The target is a polymerase nucleotidyl transferase domain-containing protein from candidate phyla bacteria, and the sequence used here may be a single domain of it.

Target sequence: MTVQDKLKTEKAREIIRGGNLTYVGMFGSFAKGLQNKKSDVDILFNYNKDKKFSLFDMVDIQEQFEELLGRKVDFVPINGIKKEIKEEVLNSVIDIYGQR

The binder is a nanobody (VHH) that starts as: QVQLVESGGGLVRPGGSLRLSCAASGSDFSGYRYGWYRQAPGKQRELVARITKLGRTAYADSVKGRFTISRDNAKNAVYLQMNSLKPEDTAVYYCNAGRGPGSEEQYWGQGTQVTVSS

This is the structural model for those sequences.
Amino acid sequence: MTVQDKLKTEKAREIIRGGNLTYVGMFGSFAKGLQNKKSDVDILFNYNKDKKFSLFDMVDIQEQFEELLGRKVDFVPINGIKKEIKEEVLNSVIDIYGQR
Amino acid sequence: QVQLVESGGGLVRPGGSLRLSCAASGSDFSGYRYGWYRQAPGKQRELVARITKLGRTAYADSVKGRFTISRDNAKNAVYLQMNSLKPEDTAVYYCNAGRGPGSEEQYWGQGTQVTVSS
């Protein structure tokens, strides 16, 4: 299974629900088809603003995605992208779950 | 079921160090993520350090650079190394085990008192 296929599984949906995520996208090398054997998976996310969401939640969810994918994951909130590169990232991202 | 027992608390002067231990008994130690919480009198309990199943760590800003969480899966133990202690670190410290987001399974120890005073 590809990384994109794994992100669309019921296991991935359980991570998304448990983490109160409202959006998940894949960007970077995997979204551009430029990945190699050692490429990290870049995941862009958003979350329910009415719920607590902290650095502690981020490390737990990042690890859950790493276990799912069998690869290192870079787990990035959409509001954490530098303004200078945000347009480039959003133009190349593959939407997996939910709306931006 | 998991039982958690904290130890290593005590009285220390400002600038000193303490190492807290959390002994876990029961099954599946490596399948849990662990955290250290603290609660001072009149305050809400706060998470100060977390370690995931694969060893990723996170810290509250108030302790970052001074506290280090670690785990030893062979010994079924979690540790909190506390350096450069301040009076505001005075609290009861609790070990917590859980499965992570999407699960309500959690276990708590009874706590160990840390007092930082001249």
């Amino acid at each position: 299974m590809t990384v994109q296929d794994k992100l669309k599984t019921e296991k991935a949906r359980e991570i998304i629900r448990g983490g109160n995520l409202t959006y998940v996208g894949m960007f970077g090398s995997f979204a551009k088809g430029l990945q190699n054997k050692k490429s990290d998976v870049d995941i862009l996310f958003n979350y329910n603003k009415d719920k607590k969401f902290s650095l502690f939640d981020m490390v737990d969810i990042q690890e859950q995605f790493e276990e799912l994918l069998g690869r290192k994951v870079d787990f990035v909130p959409i509001n954490g992208i530098k303004k200078e590169i945000k347009e480039e990232v959003l133009n190349s991202v593959i939407d997996i779950y939910g709306q931006r | 079921q998991v039982q958690l027992v904290e130890s290593g608390g005590g009285l220390v002067r400002p600038g000193g160090s303490l190492r807290l231990s959390c002994a876990a008994s029961g099954s599946d130690f490596s399948g849990y993520r662990y955290g250290w919480y603290r609660q001072a009198p009149g305050k809400q309990r706060e998470l100060v350090a977390r370690i995931t199943k694969l060893g990723r760590t996170a810290y509250a800003d108030s302790v970052k650079g001074r506290f280090t969480i670690s785990r030893d899966n062979a010994k079924n133990a979690v540790y909190l190394q506390m350096n450069s202690l301040k009076p505001e670190d005075t609290a009861v410290y609790y070990c917590n085990a859980g499965r992570g987001p999407g699960s309500e399974e959690q276990y708590w120890g009874q706590g160990t008192q840390v007092t930082v005073s001249s």

The site is a helical surface where the target's hydrophobic Leu55, Phe56 and Val59 lie beside the acidic Asp60, Glu63, Glu66 and Glu67. Numbering runs sequentially along each chain and follows no antibody scheme. All structures and changes in binding are computed, not measured. Each design makes substitutions in the parent, the best binder so far, and is ranked against it.

## Design 1: G98N

Binder Gly98, in CDR3, has no persistent contact with the target. With asparagine there, the design ranks lower. It cannot be placed reliably on the target, and the contacts do not explain why.

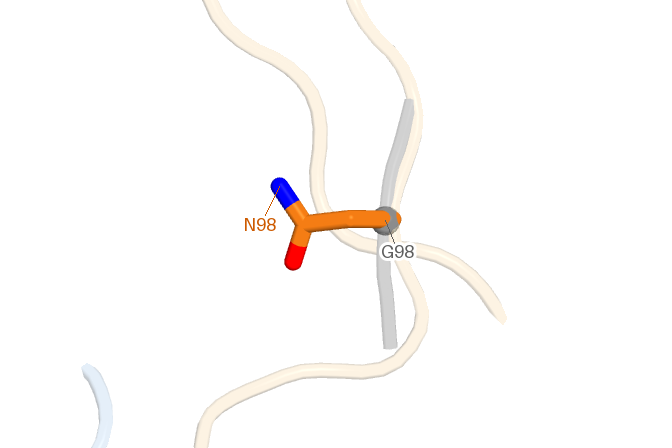
G98N is laid onto the parent's pose, with the old side chain gray and the new one orange; target residues, blue in close-ups, are too distant to appear. The close-ups each come from a single predicted structure, whose polar contacts are dashed; some don't hold up in repeat predictions, and the text doesn't count them.

## Design 2: R56K

In CDR2, binder Arg56 rests against target Gln62 and forms a salt bridge with Glu66. The design ranks higher and becomes the parent. Lysine keeps both contacts and also packs against target Glu63, so its slimmer tip may fit this acidic stretch better.

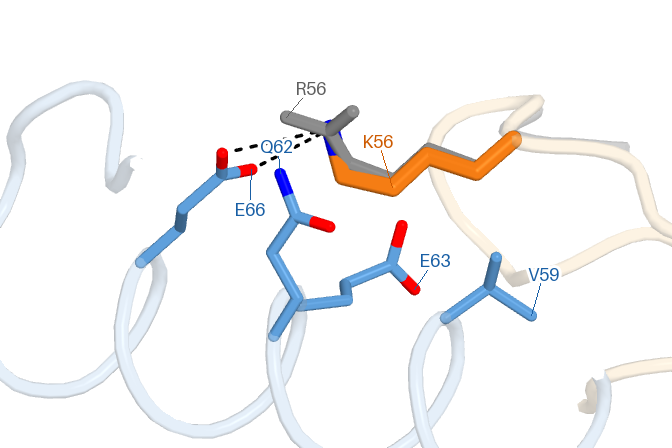
R56K is shown with target Val59, Gln62, Glu63 and Glu66.

## Design 3: Y59F/P101T

Binder Tyr59 (CDR2) grazes target Phe56, while Pro101 (CDR3) lies against target Asp60 and makes a backbone hydrogen bond to Gln64. The pair ranks lower. Phenylalanine grazes as tyrosine does, but threonine only brushes the target, making the loss of proline's contacts the likelier cause.

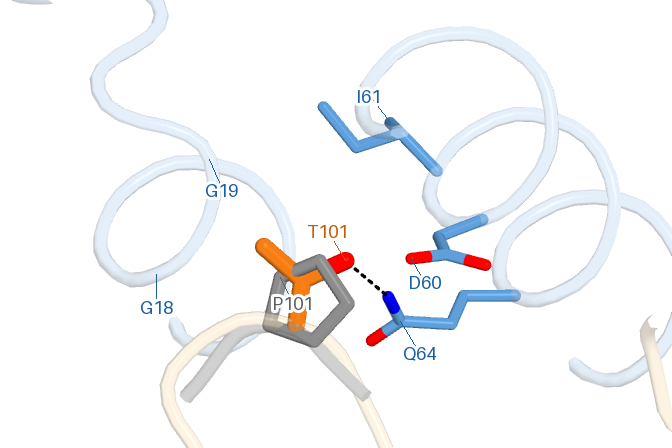
P101T is shown with target Gly18, Gly19, Asp60, Ile61 and Gln64.

## Design 4: K53T/Y59N

Binder Lys53 (CDR2) has a salt bridge to target Glu67 and a backbone hydrogen bond to Glu63; Tyr59 only skims target Phe56. This design ranks far lower and has no reliable pose. Losing the charge pair may matter, though neither substitution is tested alone.

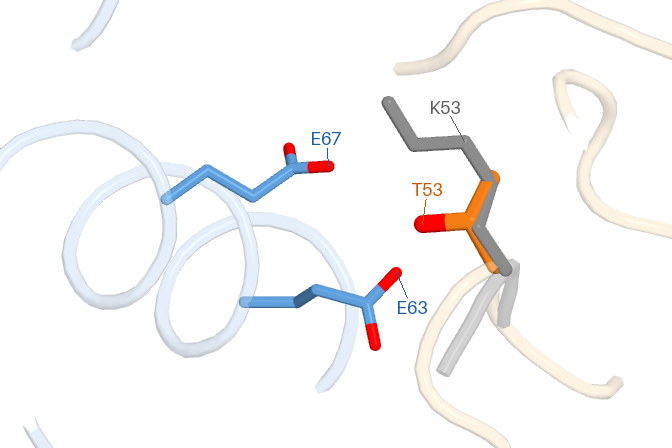
K53T is laid onto the parent's pose beside target Glu63 and Glu67.

## Design 5: R50S

Binder Arg50 (CDR2) packs against target Phe56 and pairs its charge with Asp60. Serine ranks far lower, and no dependable pose emerges. A short, neutral side chain probably cannot serve both the aromatic ring and the acid.

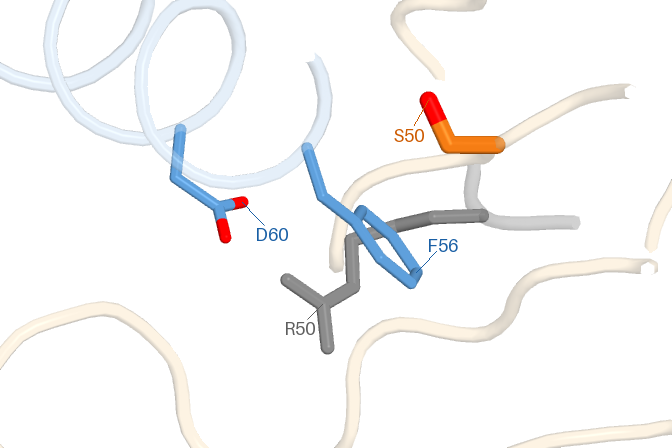
R50S is shown with target Phe56 and Asp60.

## Design 6: R33Y/L54S

Binder Arg33 (CDR1) forms a salt bridge with target Asp60. Binder Leu54 (CDR2) meets target Glu63 through packing and a backbone hydrogen bond. The design ranks higher, and both substitutions carry forward.

Tyr33 lies against target Asp60 and Glu63 and hydrogen-bonds to the Asp60 backbone. Ser54 keeps the backbone bond to target Glu63 and adds one from its hydroxyl. Binder Lys56 trades packing for a salt bridge with that glutamate, and Pro101 gains packing against target Gln64. Richer polar contacts around Glu63 may explain the gain, which belongs to the pair.

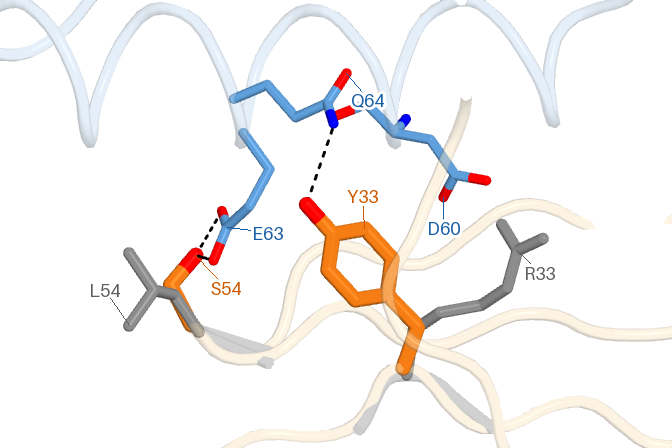
R33Y/L54S is shown with target Asp60, Glu63 and Gln64.

## Design 7: K56R

Binder Lys56 now bridges to target Glu63 and Glu66 while resting on Gln62. Restoring arginine ranks lower. It adds packing against target Val59 but loses the Glu63 salt bridge, again suggesting that lysine fits better.

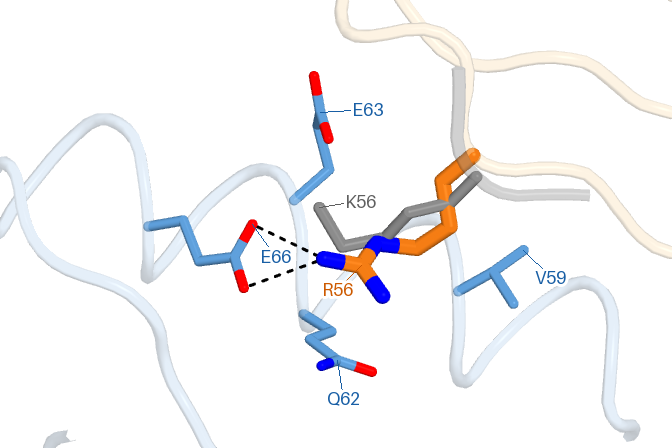
K56R is shown with target Val59, Gln62, Glu63 and Glu66.

## Design 8: Y59F

This substitution removes the hydroxyl from binder Tyr59, which grazes target Phe56. The rank is essentially unchanged, so the parent stays. Phenylalanine makes the same faint contact, and the hydroxyl appears dispensable.

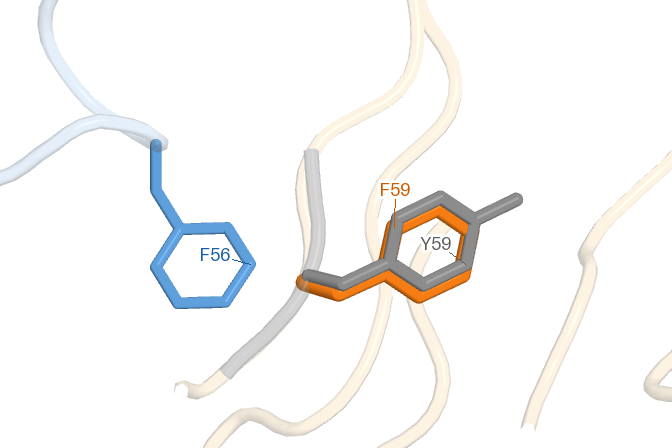
Y59F is shown with target Phe56.

## Design 9: K56R/T57A/G98L

Binder Lys56 engages target Gln62, Glu63 and Glu66, Thr57 (CDR2) skims target Val59, and Gly98 has no lasting partner. Together the substitutions rank lower. Arginine keeps both salt bridges this time, and alanine and leucine add no contacts, but binder Pro101 loses its backbone bond to target Gln64. That loss or arginine's fit may be responsible.

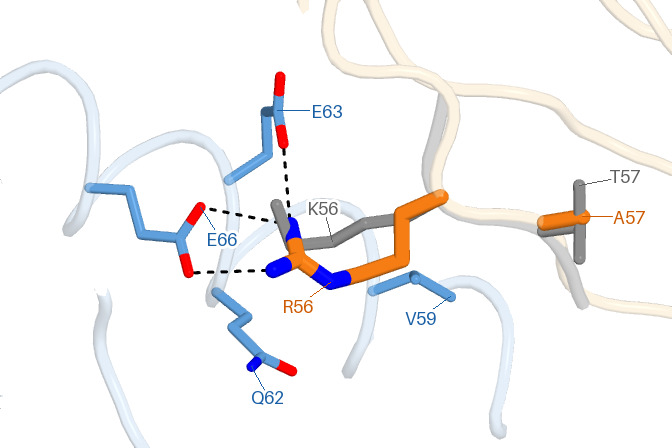
K56R/T57A is shown with target Val59, Gln62, Glu63 and Glu66.

## Design 10: G98N

Binder Gly98, still without a stable target contact, becomes asparagine in the current parent. The design ranks about level and is not kept. Asn98 finds no partner either, and the contrast with design 1 suggests that its effect depends on the surrounding sequence.

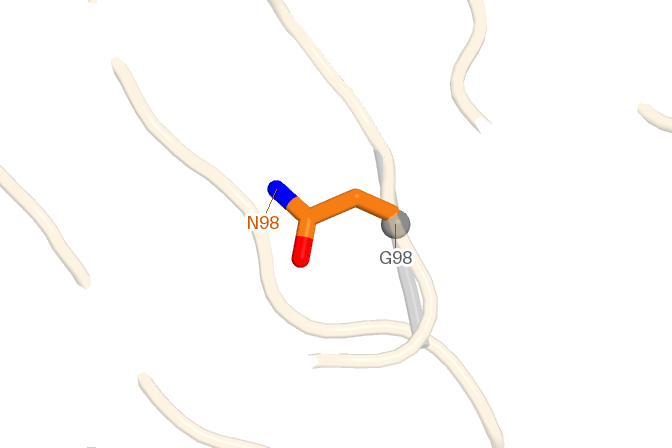
G98N is shown with no target residue near enough to draw.

## Design 11: Y59F/G98N/G100P

Binder Tyr59 grazes target Phe56, Gly98 has no regular contact, and Gly100 (CDR3) just reaches target Gln64. The combination ranks higher and becomes the parent.

Phe59 and Asn98 add no contacts, but Pro100 packs against target Gln64. Binder Pro101 gives up target Asp60 and its backbone bond to Gln64, gaining Glu14 and Ile15. The hydrogen bond from binder Tyr33 moves from target Asp60 to Glu67. Since Y59F and G98N are each neutral in the same parent, proline may be helping by stiffening the loop, although G100P is never tested alone.

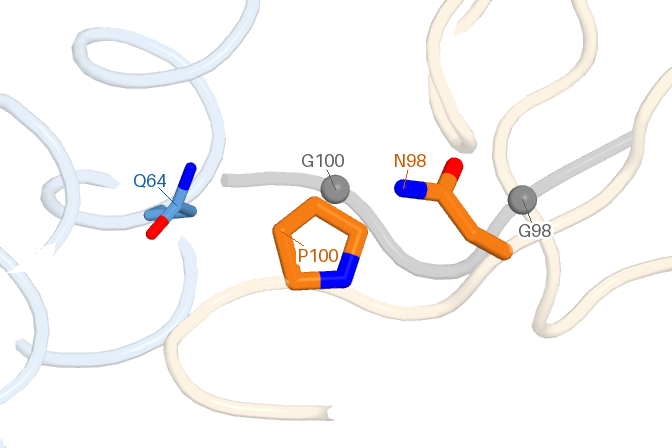
G98N/G100P is shown with target Gln64.

## Design 12: Y33F/K53E/S54P

Binder Tyr33 lies against target Asp60 and Glu63 and bonds to Glu67. Binder Lys53 pairs with target Glu67, and Ser54 hydrogen-bonds to target Glu63. The result ranks far lower, without a trustworthy pose. Lost hydrogen-bond donors and an acid facing Glu67 could both contribute.

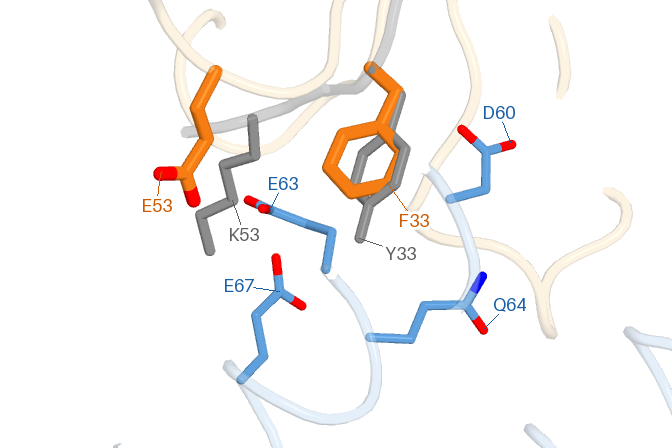
Y33F/K53E is laid onto the parent's pose beside target Asp60, Glu63, Gln64 and Glu67.

## Design 13: Y33I/T57V

Binder Tyr33 contacts target Asp60, Glu63 and Glu67, whereas Thr57 only skims target Val59. These substitutions rank far lower. Valine makes threonine's faint contact, but isoleucine merely brushes Asp60, which points to the missing tyrosine ring and hydroxyl as the probable cause.

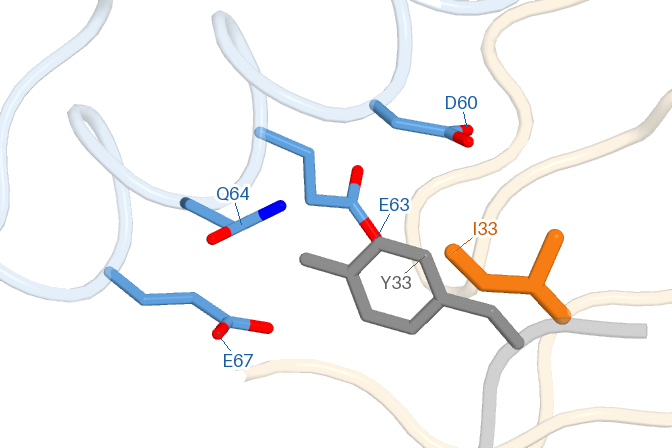
Y33I is shown with target Asp60, Glu63, Gln64 and Glu67.

## Design 14: F59T/P101D

Binder Phe59 grazes target Phe56, and Pro101 sits against target Glu14, Ile15 and Gln64. The design ranks far lower. Thr59 still grazes, but Asp101 holds no contact. Binder Pro100 also loses target Gln64, and Tyr33 its bond to target Glu67. The acidic surface may repel aspartate and unsettle the loop.

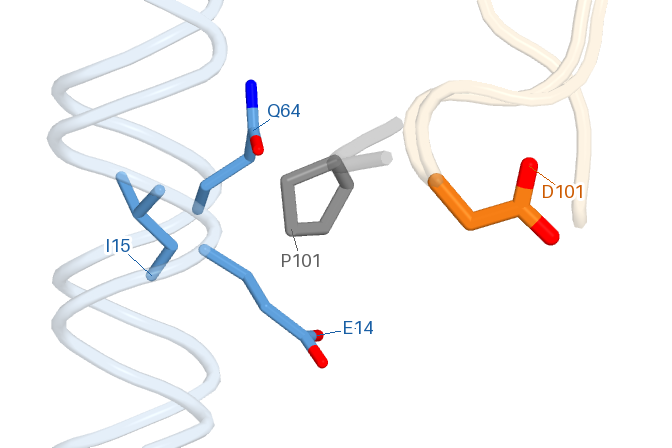
P101D is shown with target Glu14, Ile15 and Gln64.

## Design 15: S54L/P101M

Binder Ser54 hydrogen-bonds to target Glu63, and Pro101 rests on target Glu14, Ile15 and Gln64. Replacing both ranks far lower. Leucine packs against target Glu63 and Glu67 but lacks the hydroxyl bond, and methionine misses Glu14. Binder Tyr33 and Lys53 gain hydrogen bonds to Glu63, but Lys56 loses its salt bridge there and Tyr33 its bond to Glu67. Either substitution could account for the fall.

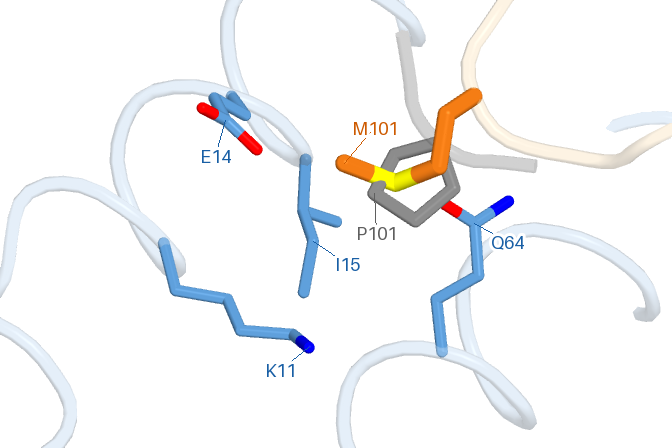
P101M is shown with target Lys11, Glu14, Ile15 and Gln64.

## Design 16: R50E/K56L

Binder Arg50 pairs with target Asp60, and Lys56 with target Glu63 and Glu66. This design ranks far lower and cannot be placed with confidence. Reversing one positive charge and removing another probably spoils the match to the acidic helix.

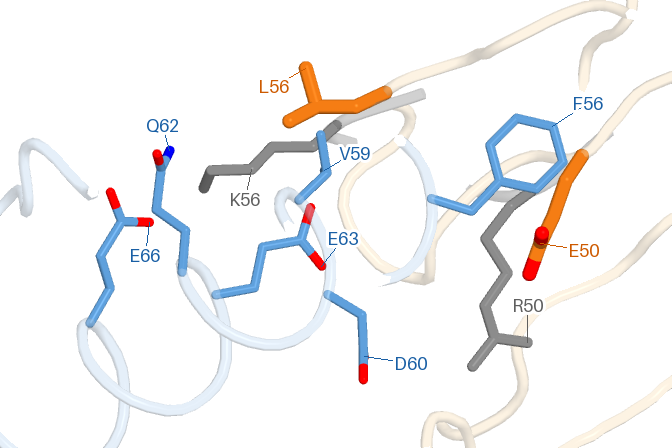
R50E/K56L is shown with target Phe56, Val59, Asp60, Gln62, Glu63 and Glu66.

## Design 17: E104S

Binder Glu104 (CDR3) makes no sustained contact with the target. Serine leaves the rank about the same, and the parent is retained. It also finds no partner, and binder Tyr33 loses its bond to target Glu67, apparently at little cost.

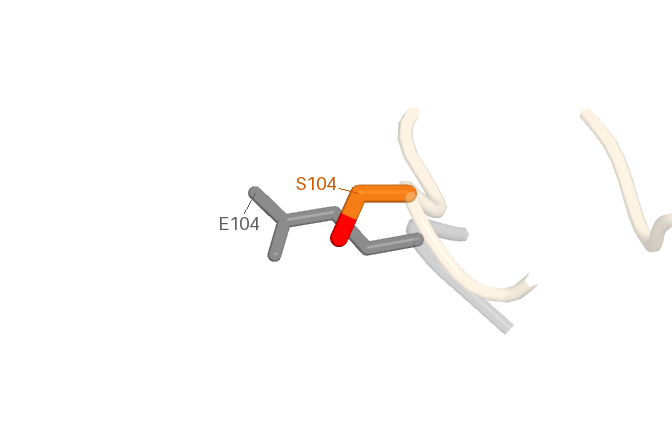
E104S is shown with no target residue near enough to draw.

## Design 18: Y33F/R50P

Binder Tyr33 meets target Asp60, Glu63 and Glu67, while Arg50 spans target Phe56 and Asp60. The pair ranks far lower. The pose shifts, putting Phe33 against target Phe56 and Asp60, and Pro50 against target Leu55, Phe56 and Val59. The new hydrophobic packing seems unable to replace the lost salt bridges to target Asp60 and Glu63.

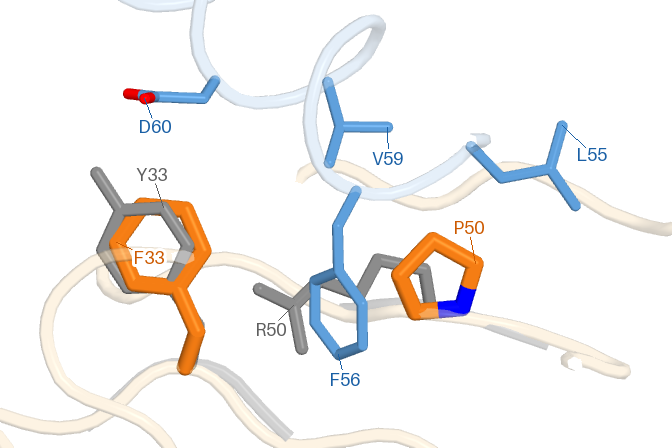
Y33F/R50P is shown with target Leu55, Phe56, Val59 and Asp60, with the parent laid onto the new pose.

## Design 19: K56T/F59Y

Binder Lys56 engages target Gln62, Glu63 and Glu66, and Phe59 grazes target Phe56. The design ranks lower. Threonine reaches only target Val59, Tyr59 still grazes, and binder Tyr33 loses its bond to target Glu67. Because the aromatic exchange is neutral in design 8, lysine's lost salt bridges are the likelier cause.

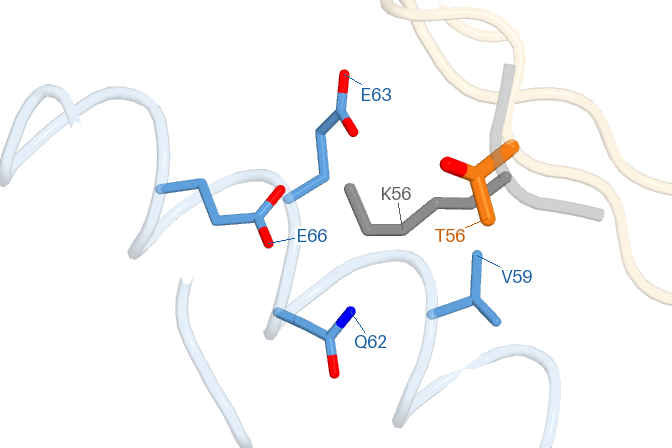
K56T is shown with target Val59, Gln62, Glu63 and Glu66.

## What the target wants

The best binder is design 11, which carries R33Y/L54S/R56K/Y59F/G98N/G100P. It ranks far higher than the start, and its interface is predicted with confidence.

Final sequence: QVQLVESGGGLVRPGGSLRLSCAASGSDFSGYYYGWYRQAPGKQRELVARITKSGKTAFADSVKGRFTISRDNAKNAVYLQMNSLKPEDTAVYYCNANRPPGSEEQYWGQGTQVTVSS

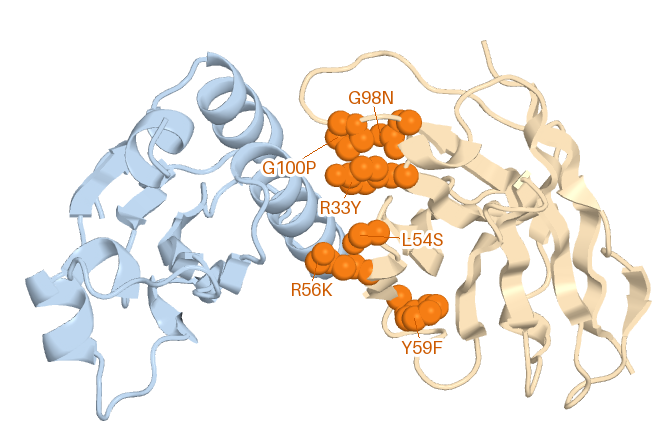
The final complex shows the target in pale blue and the binder in pale orange, with side chains that differ from the start as orange spheres.

The predictions favor a positively charged CDR2 along the acidic helix: binder Arg50 against target Phe56 and Asp60, Lys53 against target Glu67, and lysine in preference to arginine at 56 against target Glu63 and Glu66. Small hydroxyl side chains at binder positions 52 and 54 bond to target Glu63, with binder Tyr33 packed alongside. Binder Leu47 and Ala58 cover the hydrophobic patch, though like Thr52 they are never varied. In CDR3, the favored design has prolines at 100 and 101, which together meet target Glu14, Ile15 and Gln64.

Binder position 59 accepts tyrosine or phenylalanine, and 104 tolerates serine. The predictions disfavor designs that put acids at binder positions 50, 53 or 101, strip the CDR2 salt bridges, or replace Tyr33 or Pro101, although much of that evidence comes from combined substitutions.